# Designing a minibinder against SdhE

The target is the FAD assembly factor SdhE from unclassified Gammaproteobacteria.

Target sequence: MTGKPNSRQLSKNRLYWRCRRGMLELDYLLQNYLHKHYESFTPADMMAFEKLLDTPDALLLEYLMGRSTSVDPVIRDVIQKVRAAITH

Starting binder: MNLKVRKDSIDFEIKGRRFRFETSKDGFARIAVLFSPNIYSPIIGSDFEMEPSMSAESIVRRALATVKEARSAKVDVAALAEALKGILAAQ

Predicted complex (target, then binder):
Amino acid sequence: MTGKPNSRQLSKNRLYWRCRRGMLELDYLLQNYLHKHYESFTPADMMAFEKLLDTPDALLLEYLMGRSTSVDPVIRDVIQKVRAAITH
Amino acid sequence: MNLKVRKDSIDFEIKGRRFRFETSKDGFARIAVLFSPNIYSPIIGSDFEMEPSMSAESIVRRALATVKEARSAKVDVAALAEALKGILAAQ
Repeated sequence: MTGKPNSRQLSKNRLYWRCRRGMLELDYLLQNYLHKHYESFTPADMMAFEKLLDTPDALLLEYLMGRSTSVDPVIRDVIQKVRAAITH
Repeated sequence: MNLKVRKDSIDFEIKGRRFRFETSKDGFARIAVLFSPNIYSPIIGSDFEMEPSMSAESIVRRALATVKEARSAKVDVAALAEALKGILAAQ
């Protein structure tokens, strides 16, 4: 139907909503990465980001602040990309 | 059950733990749990799309399925469903 979001827009909207963790630093880092890179996501990028979003907030904060590293190479790679997205 | 109803969310408590049933304008729902003062953290895996065919009670029951405390406690699903109806009607 015209005017309704298609499946790609619903997928994008759900990801933006899942980026809202209630902590300003997490919200900014996750939303900034998604905003800058979503249109260029490969299926592997999508899967990696969804896996990151399934990380509990306490760990996610530790990883994104550089206080610890995940044993999961998929998580380590996407953390590095999320952190890099804020550099100029 | 003491509920605090907001524009798009409902605060509630089970066994002394505070939870928030959260909705989005795009039709998604989830449960969050109080993580620190004034910060509710989403329960991993709790988010889902509220389909048009789902009753408010069915939506609430699906959301509560991710809450361990709800399995062994008497939760007032009818009260949560009525609050959700109010939220959805106001959108």

Every structure and binding outcome here comes from computation, and nothing has been measured.

## Step 1

Q: What happens with E to Q at position 22 and R to K at position 30 of the binder?

A: The pair is predicted to bind better and becomes the working design. Q22 rests against the target's W17, which E22 only grazed. Like arginine, K30 lies on W17 and hydrogen bonds to the backbone of target W17 and R20. Binder A29 gains a backbone hydrogen bond to W17, while binder D26 eases away from target N13. A closer fit around the tryptophan may explain the gain.

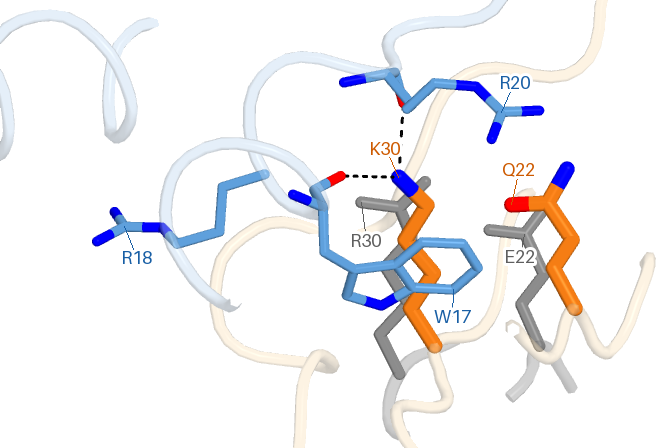
Replacements at 22 and 30 beside target W17, R18 and R20, with old side chains gray, new ones orange and target residues blue. Only one of the repeated predictions is pictured each time, with dashes for its possible hydrogen bonds; a bond that most other predictions lack is treated as absent in the text.

## Step 2

Q: What about A to L at position 29, S to P at 41 and D to S at 47?

A: The calculation strongly disfavors them and finds no reliable pose. Binder A29 and S41 had hydrogen bonded to target W17 and D57, and binder D47 formed salt bridges with target R14 and R18. Proline lacks the hydroxyl and serine the charge, so either loss could matter, as could leucine's bulk.

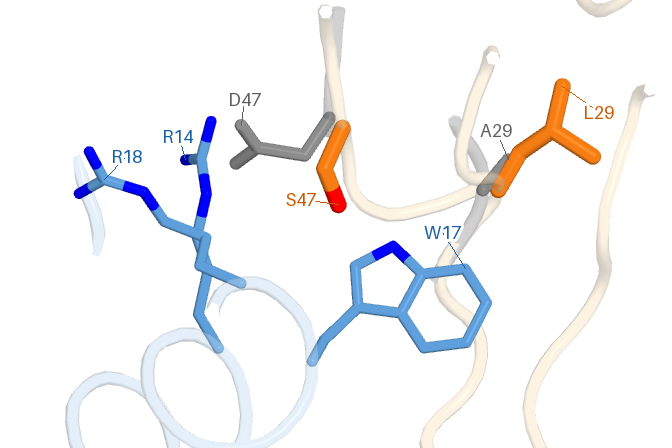
Replacements at 29 and 47 near target R14, W17 and R18.

## Step 3

Q: How do I to D at position 39 and I to L at 44 fare?

A: Predicted binding is far worse, and the binder's placement becomes uncertain. Its I39 lay against target M23, and its loop residue I44 against target D54. A charge beside the oily methionine seems the likelier problem, though the replacements are not tested separately.

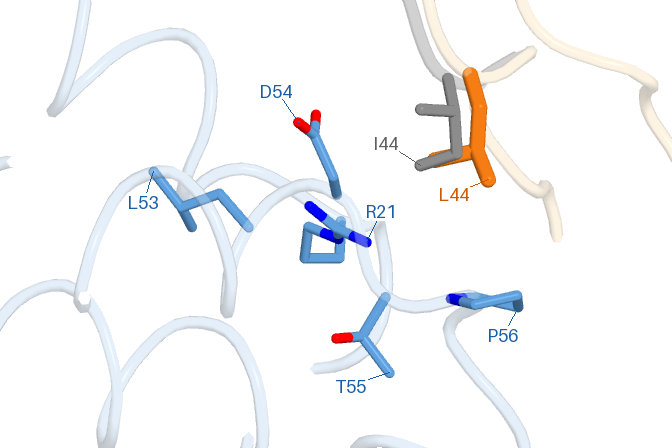
I to L at 44 near target D54, T55 and P56.

## Step 4

Q: Next come A to G at position 29, Y to P at 40 and P to K at 42. What follows?

A: This variant is heavily disfavored and docks differently. Binder position 29 loses its bond to target W17. P40 meets target M23, whereas Y40 skimmed target R21 and G22. K42 only brushes G22, whereas P42 sat against R21. Glycine and proline may unsettle these binder strands.

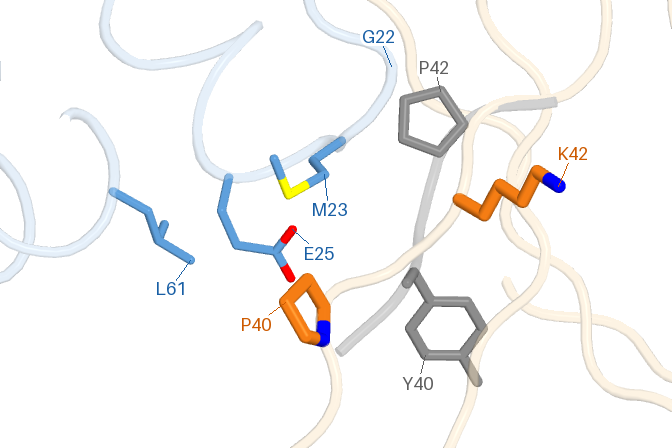
Replacements at 40 and 42 near target G22, M23 and E25.

## Step 5

Q: What do F to I at position 28 and I to K at 44 do?

A: They are predicted to bind much worse, with no dependable pose. The binder's F28 ring spanned L10, N13, R14 and W17 on a target helix, a patch that isoleucine may be too small to cover. Lysine at 44 could in principle pair with target D54, but the combination shows no benefit.

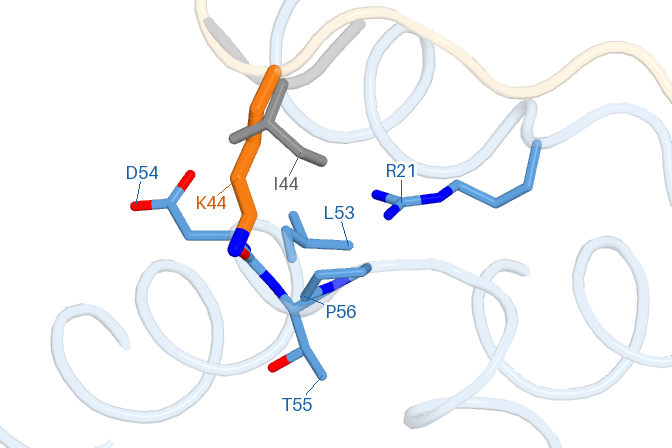
I to K at 44 near target D54, T55 and P56.

## Step 6

Q: How does the binder respond to L to P at position 34 and E to F at 49?

A: The calculation favors both together, and they join the working design. Strand position 34 has no stable target contact before or after. Loop position 49 still touches target L10, now with a hydrophobic ring that plausibly suits leucine better than a carboxylate. Binder F35 also gains contact with target D57.

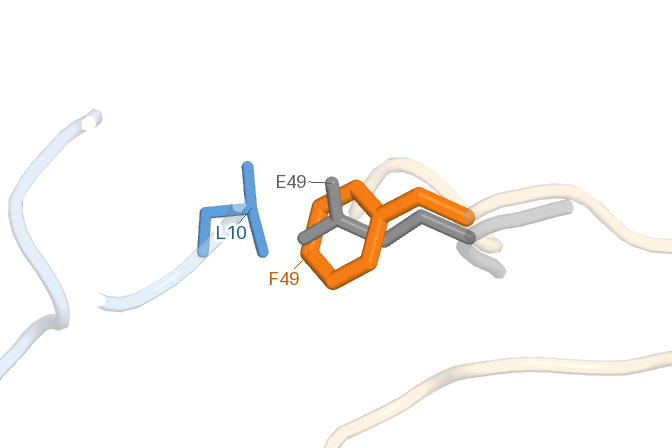
E to F at 49 beside target L10.

## Step 7

Q: What comes of F to W at position 28, K to H at 30 and S to E at 41?

A: Predicted binding falls sharply, and no clear pose emerges. Tryptophan may not fit the space binder F28 occupied, and histidine may not reach the target backbone as K30 did. Glutamate would put a negative charge where S41 hydrogen bonded to the target's acidic D57.

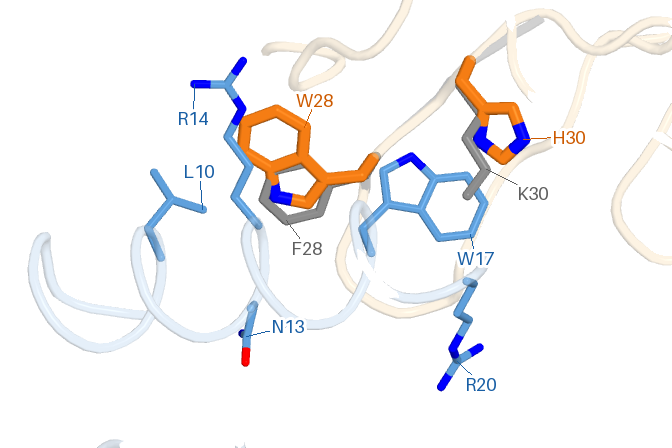
Replacements at 28 and 30 near target R14, W17 and R20.

## Step 8

Q: What is the effect of K to L at position 15 and D to E at 26?

A: Predicted binding is about the same, so the working design stays. Both sit in binder loops. Position 15 has no lasting target contact, and either acid at 26 only grazes target N13.

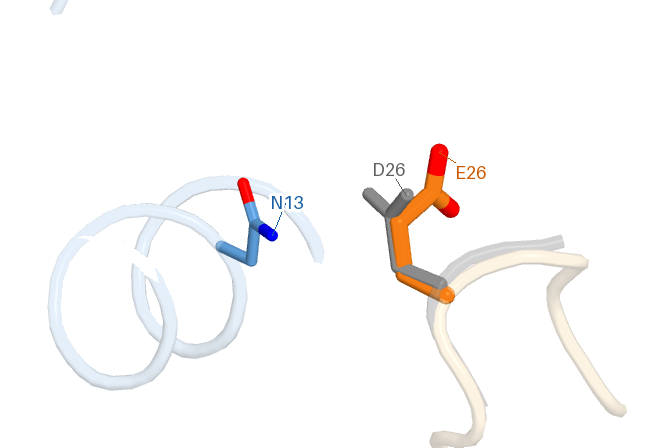
D to E at 26 beside target N13.

## Step 9

Q: And L to I at position 3 with A to E at 65?

A: The calculation is essentially indifferent, and neither is kept. These binder positions, in a loop and a helix respectively, make no consistent contact with the target in either form.

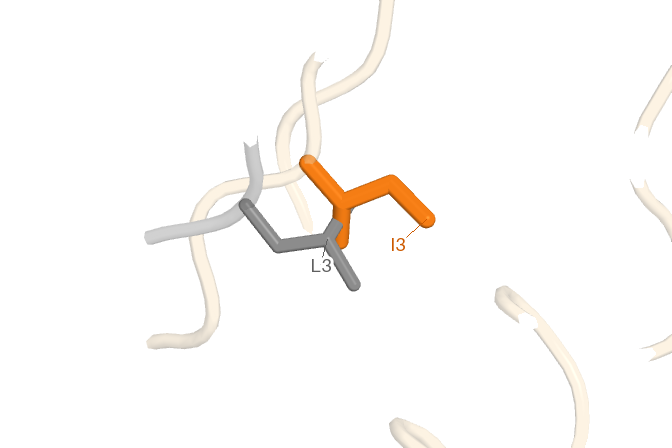
L to I at 3, with no target residue close enough to draw.

## Step 10

Q: Where do K to P at position 7, S to N at 24 and T to D at 66 lead?

A: The trio is predicted to bind better and is carried forward. Binder N24, on a strand, lies against target W17 just as serine did. Loop position 7 and helix position 66 remain off the interface. The contacts do not explain this gain.

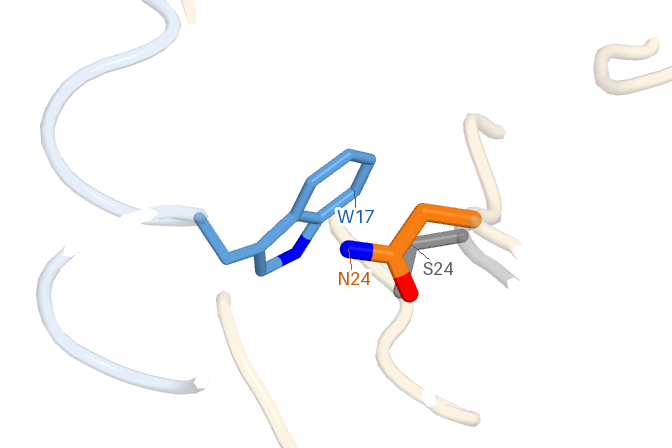
S to N at 24 beside target W17.

## Step 11

Q: What happens with N to R at position 24 and F to S at 28?

A: The pair is strongly disfavored, leaving the pose unresolved. Both original binder residues touched target W17. Serine would leave much of F28's patch uncovered, and arginine adds bulk and positive charge near an arginine-rich target helix.

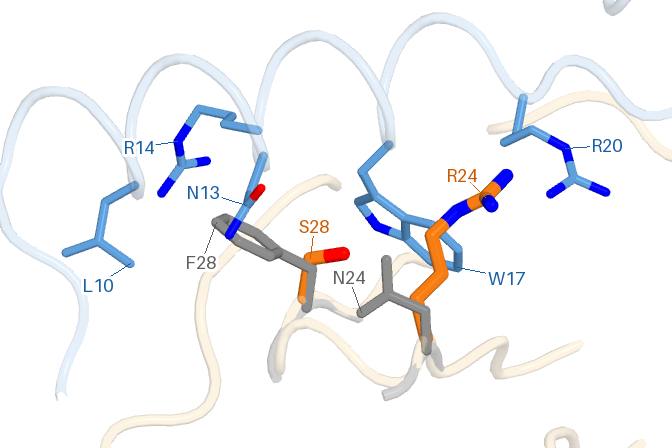
Replacements at 24 and 28 near target N13, R14 and W17.

## Step 12

Q: How do F to M at position 28 and Y to R at 40 compare?

A: They are predicted to bind far worse, with no trustworthy placement. Methionine is hydrophobic but lacks the flat face that binder F28 offered the target helix. Arginine at 40 might also be repelled by target R21, which Y40 lightly touched.

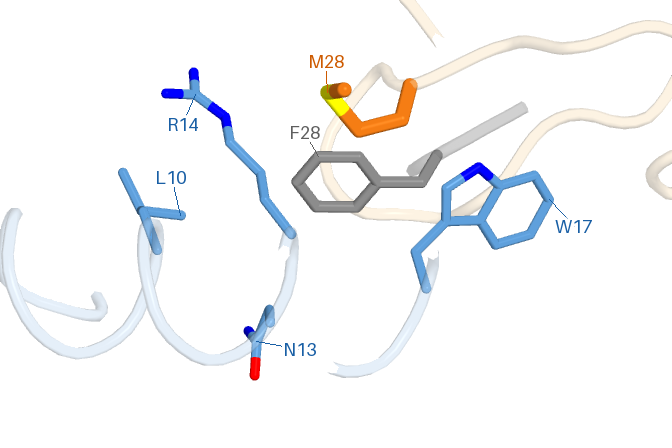
F to M at 28 near target L10, N13, R14 and W17.

## Step 13

Q: What about F to N at position 28 and K to R at 30?

A: The calculation disfavors this pair by a wide margin. Binder N28 touches only W17 of the target, giving up L10, N13 and R14. Binder D47 gains a hydrogen bond to W17 but loses its R14 salt bridge, and binder D26 and A29 lose their links to N13 and W17. R30 keeps lysine's contacts and was present at the start, so the missing ring is the likelier cause.

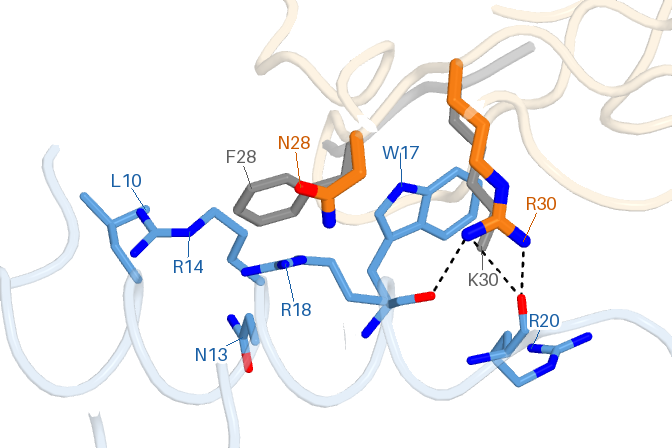
Replacements at 28 and 30 near target R14, W17 and R20.

## Step 14

Q: What follows from D to K at position 26 and K to A at 30?

A: Predicted binding is much worse, and the docking becomes unreliable. Alanine cannot supply binder K30's side-chain hydrogen bonds to the backbone of target W17 and R20. Reversing the charge at 26, beside target N13, may add to the cost.

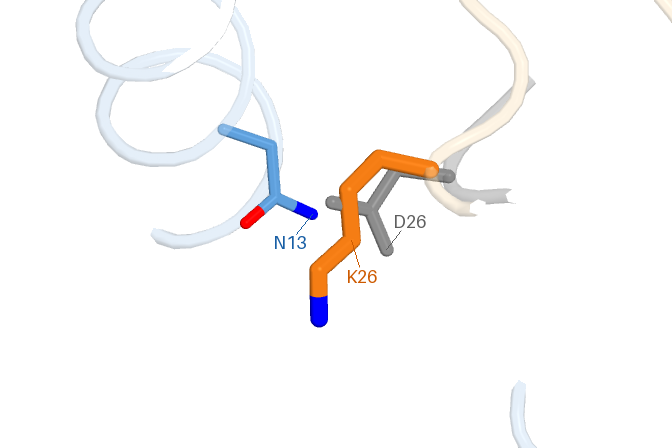
D to K at 26 beside target N13.

## Step 15

Q: How do F to Q at position 35, Y to V at 40 and I to T at 44 fare?

A: The set is heavily disfavored and yields no convincing pose. Binder F35 covered target M23, D57 and A58, while I44 met D54 and Y40 skimmed R21 and G22. All three replacements shed nonpolar surface, which probably loosens this side of the interface.

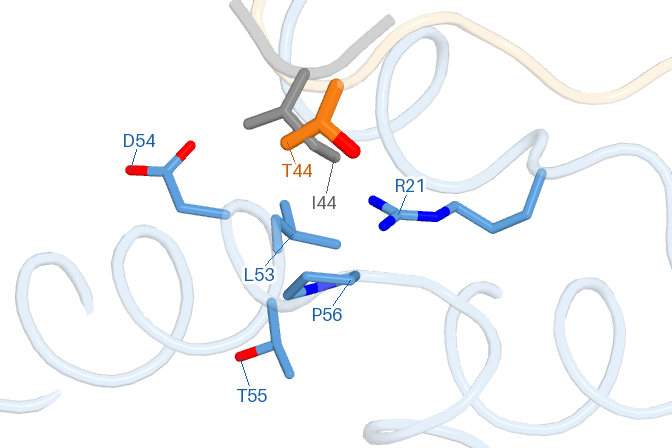
I to T at 44 near target D54, T55 and P56.

## Step 16

Q: What do F to K at position 35 and S to D at 41 do?

A: This variant is predicted to bind far worse, without a settled pose. Lysine places a charge where the binder's ring met nonpolar target M23 and A58. Aspartate likely repels target D57, the former partner of S41.

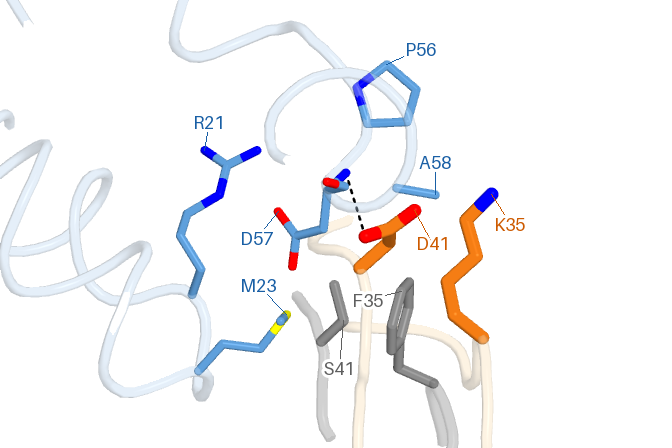
Replacements at 35 and 41 near target M23, D57 and A58.

## What this target wants

The best design combines the replacements from steps 1, 6 and 10. It is predicted to bind far better than the start, with a confidently modelled interface.

Final binder: MNLKVRPDSIDFEIKGRRFRFQTNKDGFAKIAVPFSPNIYSPIIGSDFFMEPSMSAESIVRRALADVKEARSAKVDVAALAEALKGILAAQ

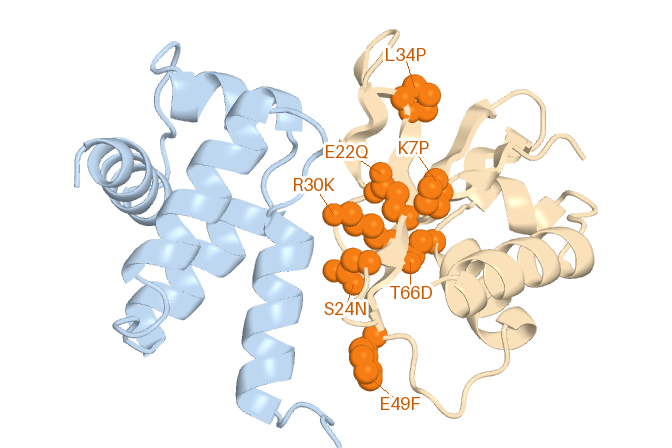
The final complex, with the target pale blue, the binder pale orange and side chains that differ from the start as orange spheres.

The predictions favor surrounding target W17. Binder F28 covers it along with L10, N13 and R14, and every variant replacing that phenylalanine is strongly disfavored. Neutral polar Q22 and N24 flank W17, A29 bonds to it through the backbone, and a long basic side chain at 30, lysine in the best design, reaches the target backbone.

Elsewhere, the calculation favors hydrophobic binder residues F35 and I39 against target M23, F49 against L10, P42 against R21 and I44 against D54. Binder D47 supplies a negative charge for target R14 and R18, and S41 a small hydrogen bond donor for D57.

The predictions argue against acids at binder position 41, charged or polar residues at 35 and 39, and shorter side chains at 30. Because replacements always came in groups, each single-position preference remains an inference.